User: The target is a leucine-rich repeat protein from Tenacibaculum maritimum. What site does this 82-residue minibinder occupy?

Target: MKISKGILLSIDSTDIKKGVLKLPETVKQICDKVIECNDDLVKVIAPSLTQIGNDNFYVCNALTTFDAPVLTQIGNYNFHECNALTTFDAPVLTQIGNYNFRVCNA

Starting binder: GLGRASGRVIKMEDEEGRELVVFVPGPERVFVQNDGKAYLVPPETSREMVEAVETSRSEEEMKARLRELSRRFLEEEERRRQ

Here is the predicted structure of the unmutated complex.
Amino acid sequence: MKISKGILLSIDSTDIKKGVLKLPETVKQICDKVIECNDDLVKVIAPSLTQIGNDNFYVCNALTTFDAPVLTQIGNYNFHECNALTTFDAPVLTQIGNYNFRVCNA
Amino acid sequence: GLGRASGRVIKMEDEEGRELVVFVPGPERVFVQNDGKAYLVPPETSREMVEAVETSRSEEEMKARLRELSRRFLEEEERRRQ
Repeated sequence: MKISKGILLSIDSTDIKKGVLKLPETVKQICDKVIECNDDLVKVIAPSLTQIGNDNFYVCNALTTFDAPVLTQIGNYNFHECNALTTFDAPVLTQIGNYNFRVCNA
Repeated sequence: GLGRASGRVIKMEDEEGRELVVFVPGPERVFVQNDGKAYLVPPETSREMVEAVETSRSEEEMKARLRELSRRFLEEEERRRQ
């Protein structure tokens, strides 16, 4: 994966190990359209992540679990059609935008 | 019940068939999303929703209780804007 100044820029297939993406503690932010469709991704562990931008985790069909203990803000259009997502731990989340967690519709 | 409410993302439809999501990212916070729009649920209603998750005997019962609580809350929010 590529990281600059606490910002996740990209991931690759070697960053997902047995379905788990564990973000390094240096990752504070995911900007827009960084993480897209991935059928192998089951769980995200993001120990230092404070912000997610827009349009991330688009149609991650296997994603069930997201663990982000210090996440405070999520933007718009994240987790679109992540139909297996049932567990999202973000106990300090204070702001969430619109159109997140959308179920498939017309 | 159906276990702890904290961490749950509960997806269903409202009475009109539109998207309804009850999102419990932690024990003191509930968000409701209906037809794409997200709302922070105030503490009193949040406690009722958490109770619905933790005390219901089935997912069907839980979803029915959450649907009614969400409908009540969203109607109140609409009146405040008028």

Expert: It lies mainly along the target's Leu85 to Val103, a short strand and its flanking loops. The binder's first strand pairs with the target backbone, while its Phe23 rests against the target's hydrophobic Phe88, Leu93, Ile96 and Phe101. All structures and outcomes here are computed rather than measured, with each effect judged by comparing the scores of predicted interfaces.

User: What happens with the binder mutations Lys11Pro and Val24Ile together?

Expert: The modelled interface improves, and this candidate becomes the incumbent, the design that further mutations build on. Pro11 keeps lysine's contact with target Val103 but loses its hydrogen bond to the Cys82 backbone. Position 24 only grazes target Phe88 either way. Binder Arg4 gains a salt bridge to target Asp89, while binder Val9 loses its backbone bond to Thr86. Neither mutation can be credited alone.

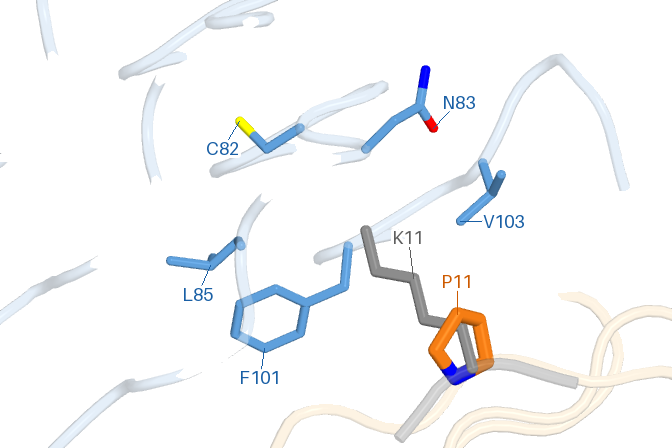
Lys11Pro near target Cys82 and Val103, with the old side chain gray, the new one orange and target residues blue. Throughout, dashed lines are the polar contacts of just the one model drawn; some don't hold up in repeat predictions, and the text doesn't count them.

User: What about Gly36Ala?

Expert: It is predicted to weaken binding greatly. This loop residue keeps its backbone bond to target Tyr99 and now presses against it, but binder Ala38 loses its bond to Asn98, and the Arg4 salt bridge disappears. The loop may need a shape that glycine adopts most easily.

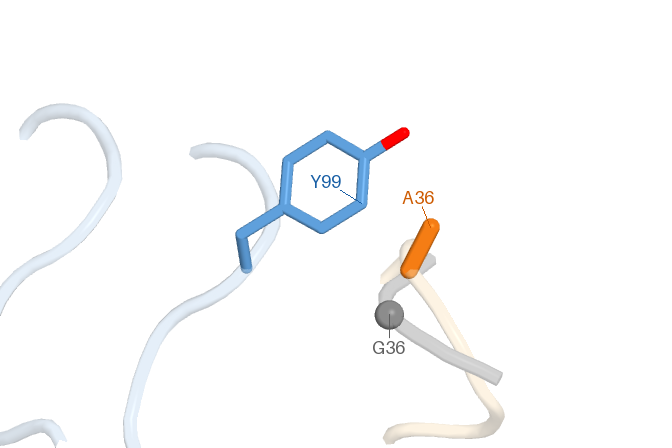
Gly36Ala beside target Tyr99.

User: How does Phe31Leu fare?

Expert: The candidate is far inferior by the score. Phe31, on the third strand, lies against target Leu93, Thr94 and Ile96. Leucine may cover that surface less well, but its placement is too uncertain to describe new contacts.

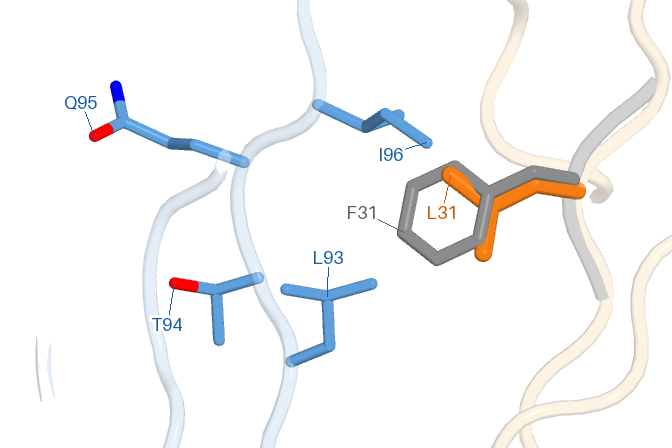
Phe31Leu with target Leu93, Thr94 and Ile96.

User: And Gly7Glu?

Expert: The modelled interaction gets much weaker. This first-strand residue still pairs with target Phe88, but now puts a negative charge beside Asp89, and binder Arg4 loses its salt bridge there. Repulsion plausibly adds to the cost of fitting in a side chain.

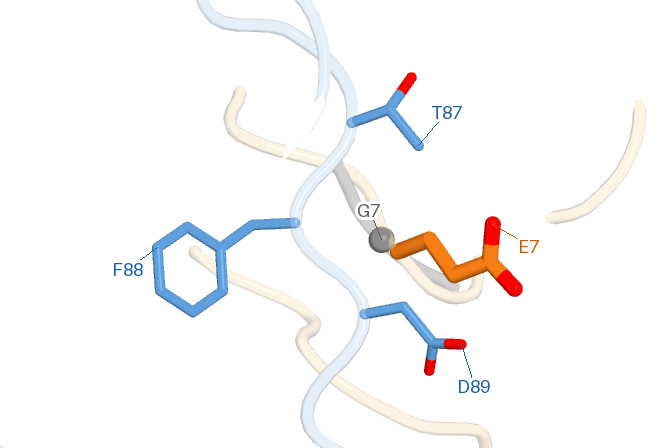
Gly7Glu beside target Phe88 and Asp89.

User: What does Gly36Tyr do?

Expert: It is predicted to be strongly deleterious. Like alanine, tyrosine adds contact with target Tyr99 while the bond from binder Ala38 to Asn98 and the Arg4 salt bridge vanish. Similar losses with such different side chains suggest that glycine itself matters.

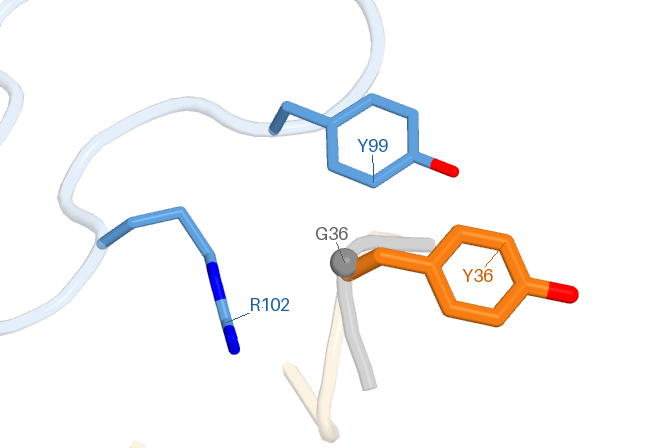
Gly36Tyr with target Tyr99 and Arg102.

User: Suppose Gln33Met and Ala38Ile come together?

Expert: The modelled interface deteriorates sharply. On the third strand, Gln33 hydrogen-bonds to the target backbone at Tyr99 and Asn100, whereas methionine merely touches Asn100 and Phe101. On the fourth, Ile38 trades the bond to target Asn98 for contact with Ile96. Nonpolar contact seems a poor substitute for these bonds, though the two effects cannot be separated.

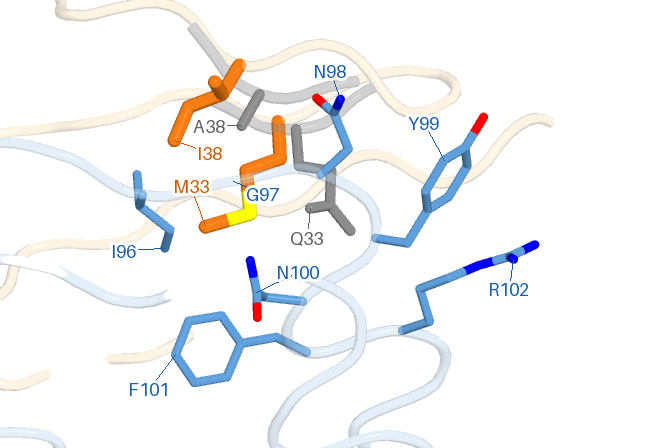
Gln33Met and Ala38Ile along target Ile96 to Arg102.

User: What about Ala38Thr?

Expert: It is predicted to strengthen binding and joins the incumbent. Threonine keeps the backbone bond to target Asn98 and adds a bond to the Gly97 backbone, so its small polar side chain appears to suit this loop. Elsewhere, binder Val9 pairs with Thr86 again, and binder Glu19 reaches Arg102 and Val103.

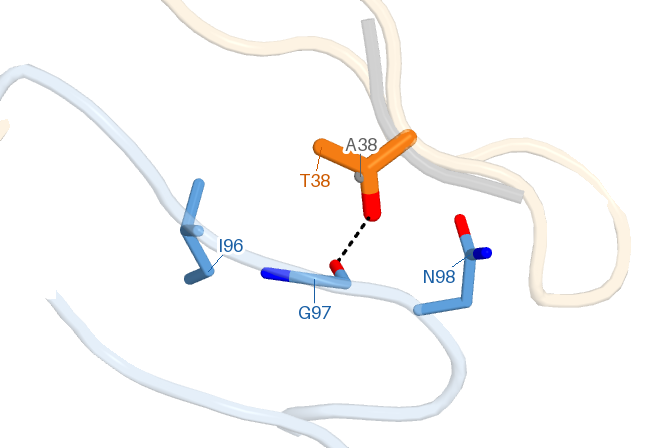
Ala38Thr beside target Ile96, Gly97 and Asn98.

User: And Gln33Glu?

Expert: The modelled interaction gets stronger, making this candidate the incumbent. Hydrogen bonds to the target backbone shift from Tyr99 and Asn100 to Asn100 and Phe101, and the side chain now touches Phe101 as well as Tyr99. A carboxylate accepts hydrogen bonds through both oxygens, which probably suits the loop's backbone NH groups. Binder Val21 also gains contact with Phe101.

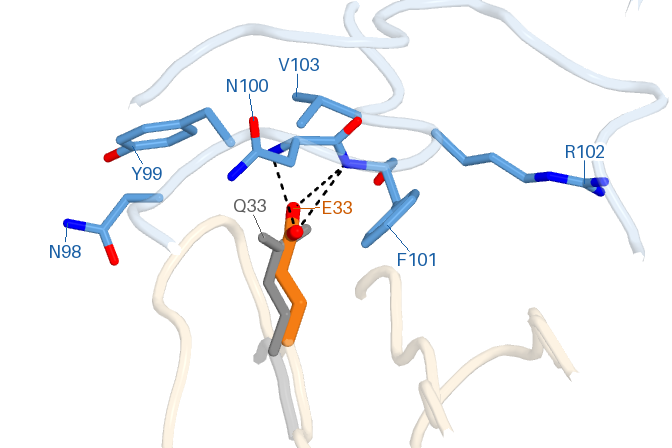
Gln33Glu with target Tyr99, Asn100 and Phe101.

User: How does Ile24Trp compare?

Expert: By the score, it is far inferior. Neither residue has much contact with target Phe88, but their second-strand neighbor Phe23 loses its hold on Phe88 and Leu93. The bulky ring may disturb how that strand sits.

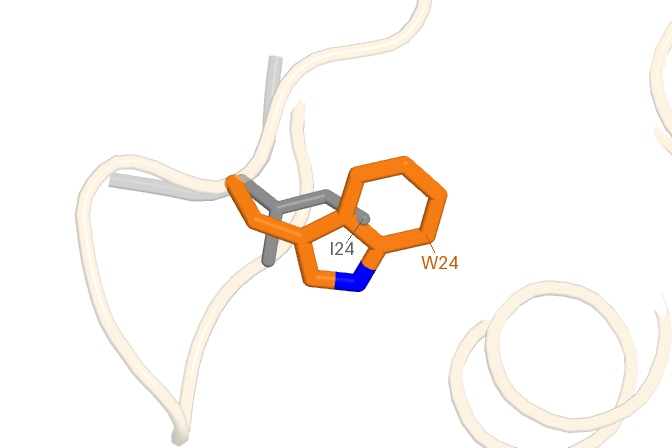
Ile24Trp, with no target residue close enough to draw.

User: What follows from Glu19Ala?

Expert: It is predicted to be about neutral, so the incumbent keeps Glu19. Alanine gives up this second-strand residue's contacts with target Arg102 and Val103, including the hydrogen bond to the Val103 backbone. They apparently contribute little overall.

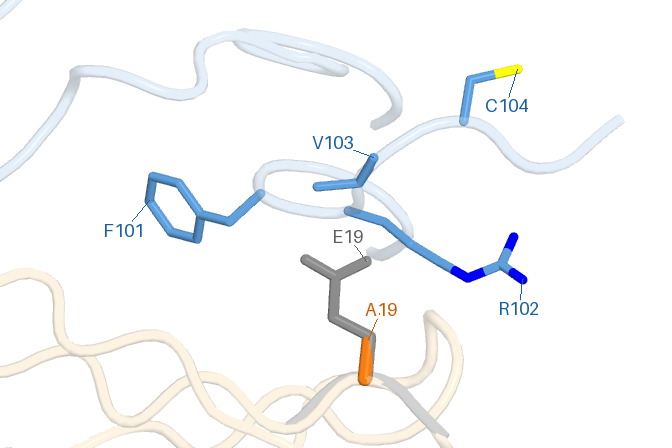
Glu19Ala near target Arg102 and Val103.

User: And Ile24Pro with Glu33Asp?

Expert: The pair is predicted to be highly deleterious, and neither new residue can be placed reliably. Proline could disrupt the second strand, and the shorter aspartate might miss the target backbone that Glu33 reaches at Asn100 and Phe101. Either or both could be responsible.

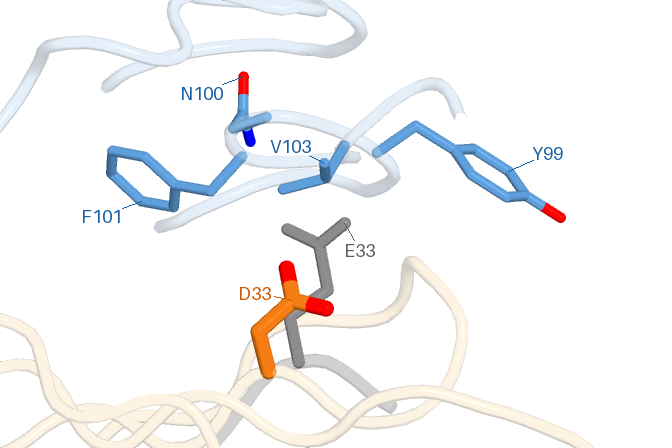
Glu33Asp with target Tyr99, Asn100 and Phe101.

User: What does Val9Met change?

Expert: The modelled interface deteriorates. Methionine preserves valine's backbone pairing with target Thr86 and its contacts with Thr86 and Phe101, and also reaches Leu85 and Phe88. These contacts do not explain the decline.

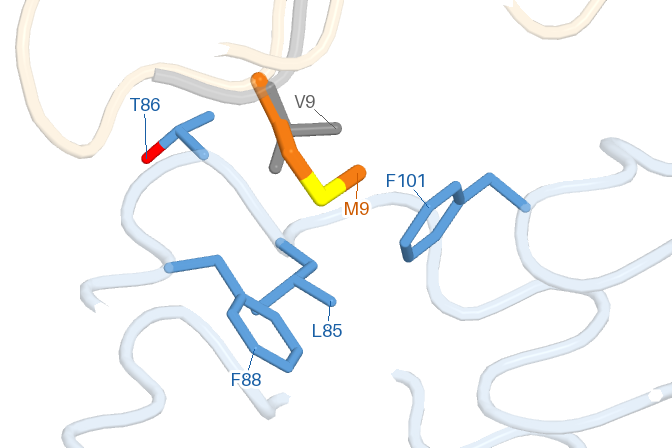
Val9Met among target Leu85, Thr86, Phe88 and Phe101.

User: How about Gly7His?

Expert: It is predicted to weaken binding. Histidine retains the backbone pairing with target Phe88 and even hydrogen-bonds to Asp89. Since glutamate also does poorly, the strand pairing may work best with no side chain here.

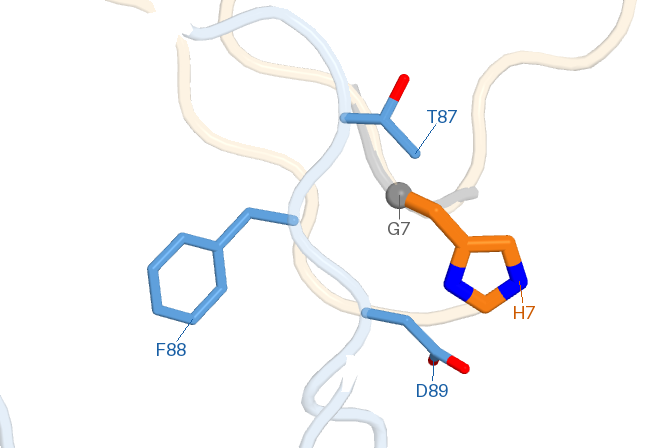
Gly7His beside target Phe88 and Asp89.

User: What is the effect of Pro25Glu?

Expert: The modelled interaction becomes much weaker. This loop proline touches target Ala90 and Leu93 and pairs with the Ala90 backbone. Glutamate still bonds to Ala90, but leaves Leu93 and approaches the negative Asp89, while binder Phe23 loses Phe88 and Leu93. Repulsion and poorer hydrophobic packing probably both contribute.

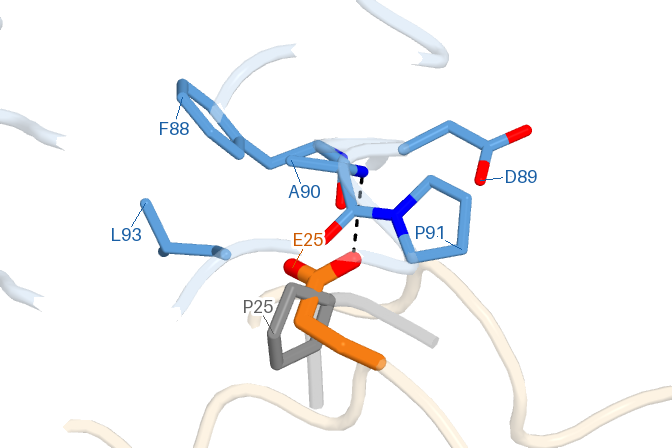
Pro25Glu near target Asp89, Ala90 and Leu93.

User: And Gly26Ala?

Expert: This candidate is inferior by the score. The loop glycine only skims target Ala90 and Pro91. Alanine settles against Pro91, but binder Pro25 loses its backbone bond to Ala90, suggesting that the added methyl shifts the loop.

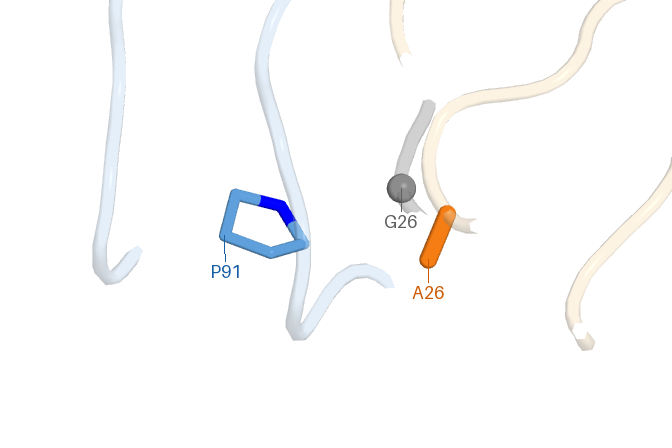
Gly26Ala beside target Pro91.

User: What happens with Arg8Ser?

Expert: The modelled interface scores about the same, and the incumbent stays. Either residue at this first-strand position makes only marginal contact with target Thr86, which may explain the tolerance.

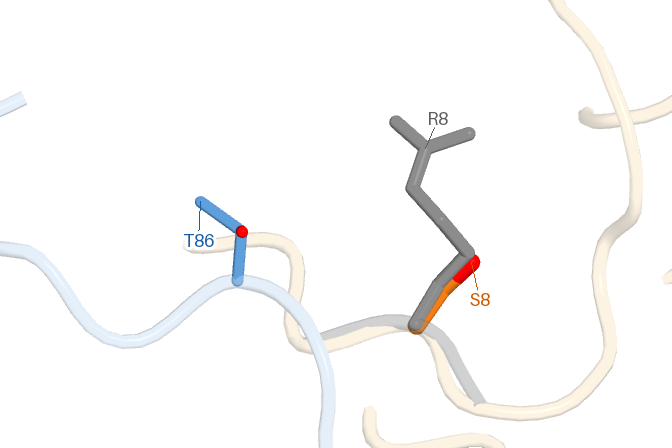
Arg8Ser near target Thr86.

User: Which design is best overall?

Expert: The incumbent carrying Lys11Pro, Val24Ile, Gln33Glu and Ala38Thr is far superior to the start by the score, and its interface is predicted with confidence.

Final binder: GLGRASGRVIPMEDEEGRELVVFIPGPERVFVENDGKTYLVPPETSREMVEAVETSRSEEEMKARLRELSRRFLEEEERRRQ

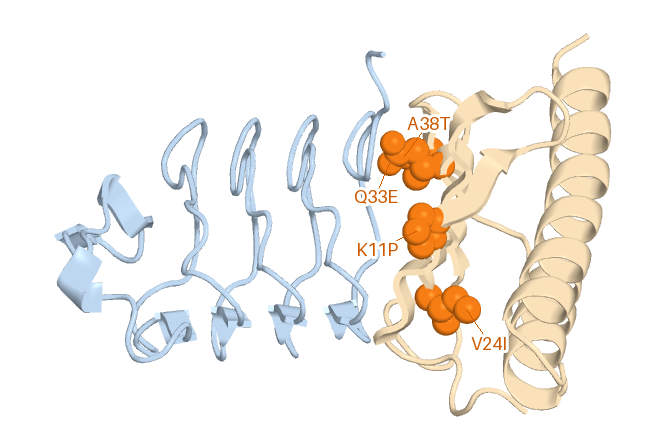
The final complex, with the target pale blue, the binder pale orange and side chains that differ from the start as orange spheres.

User: What does this target want from a binder?

Expert: The predictions favor a hydrophobic center flanked by hydrogen bonds to the target backbone. Binder Val9, Val21, Phe23, Pro25 and Phe31 cover the target's Phe88, Leu93, Ile96 and Phe101, with phenylalanine preferred over leucine at 31 and valine over methionine at 9. The backbones of binder Gly7, Val9, Pro25 and Gly36 pair with target Phe88, Thr86, Ala90 and Tyr99, respectively. Along the target loop from Gly97 to Phe101, the favored side chains can bond to its backbone: glutamate at binder position 33 and threonine at 38.

The predictions tolerate the smaller residues tried at binder positions 8 and 19. They disfavor replacing the glycines at 7, 26 and 36, putting tryptophan at 24, and bringing negative charge near target Asp89. Added contact alone does not reliably improve the modelled interface, especially when it displaces a backbone hydrogen bond.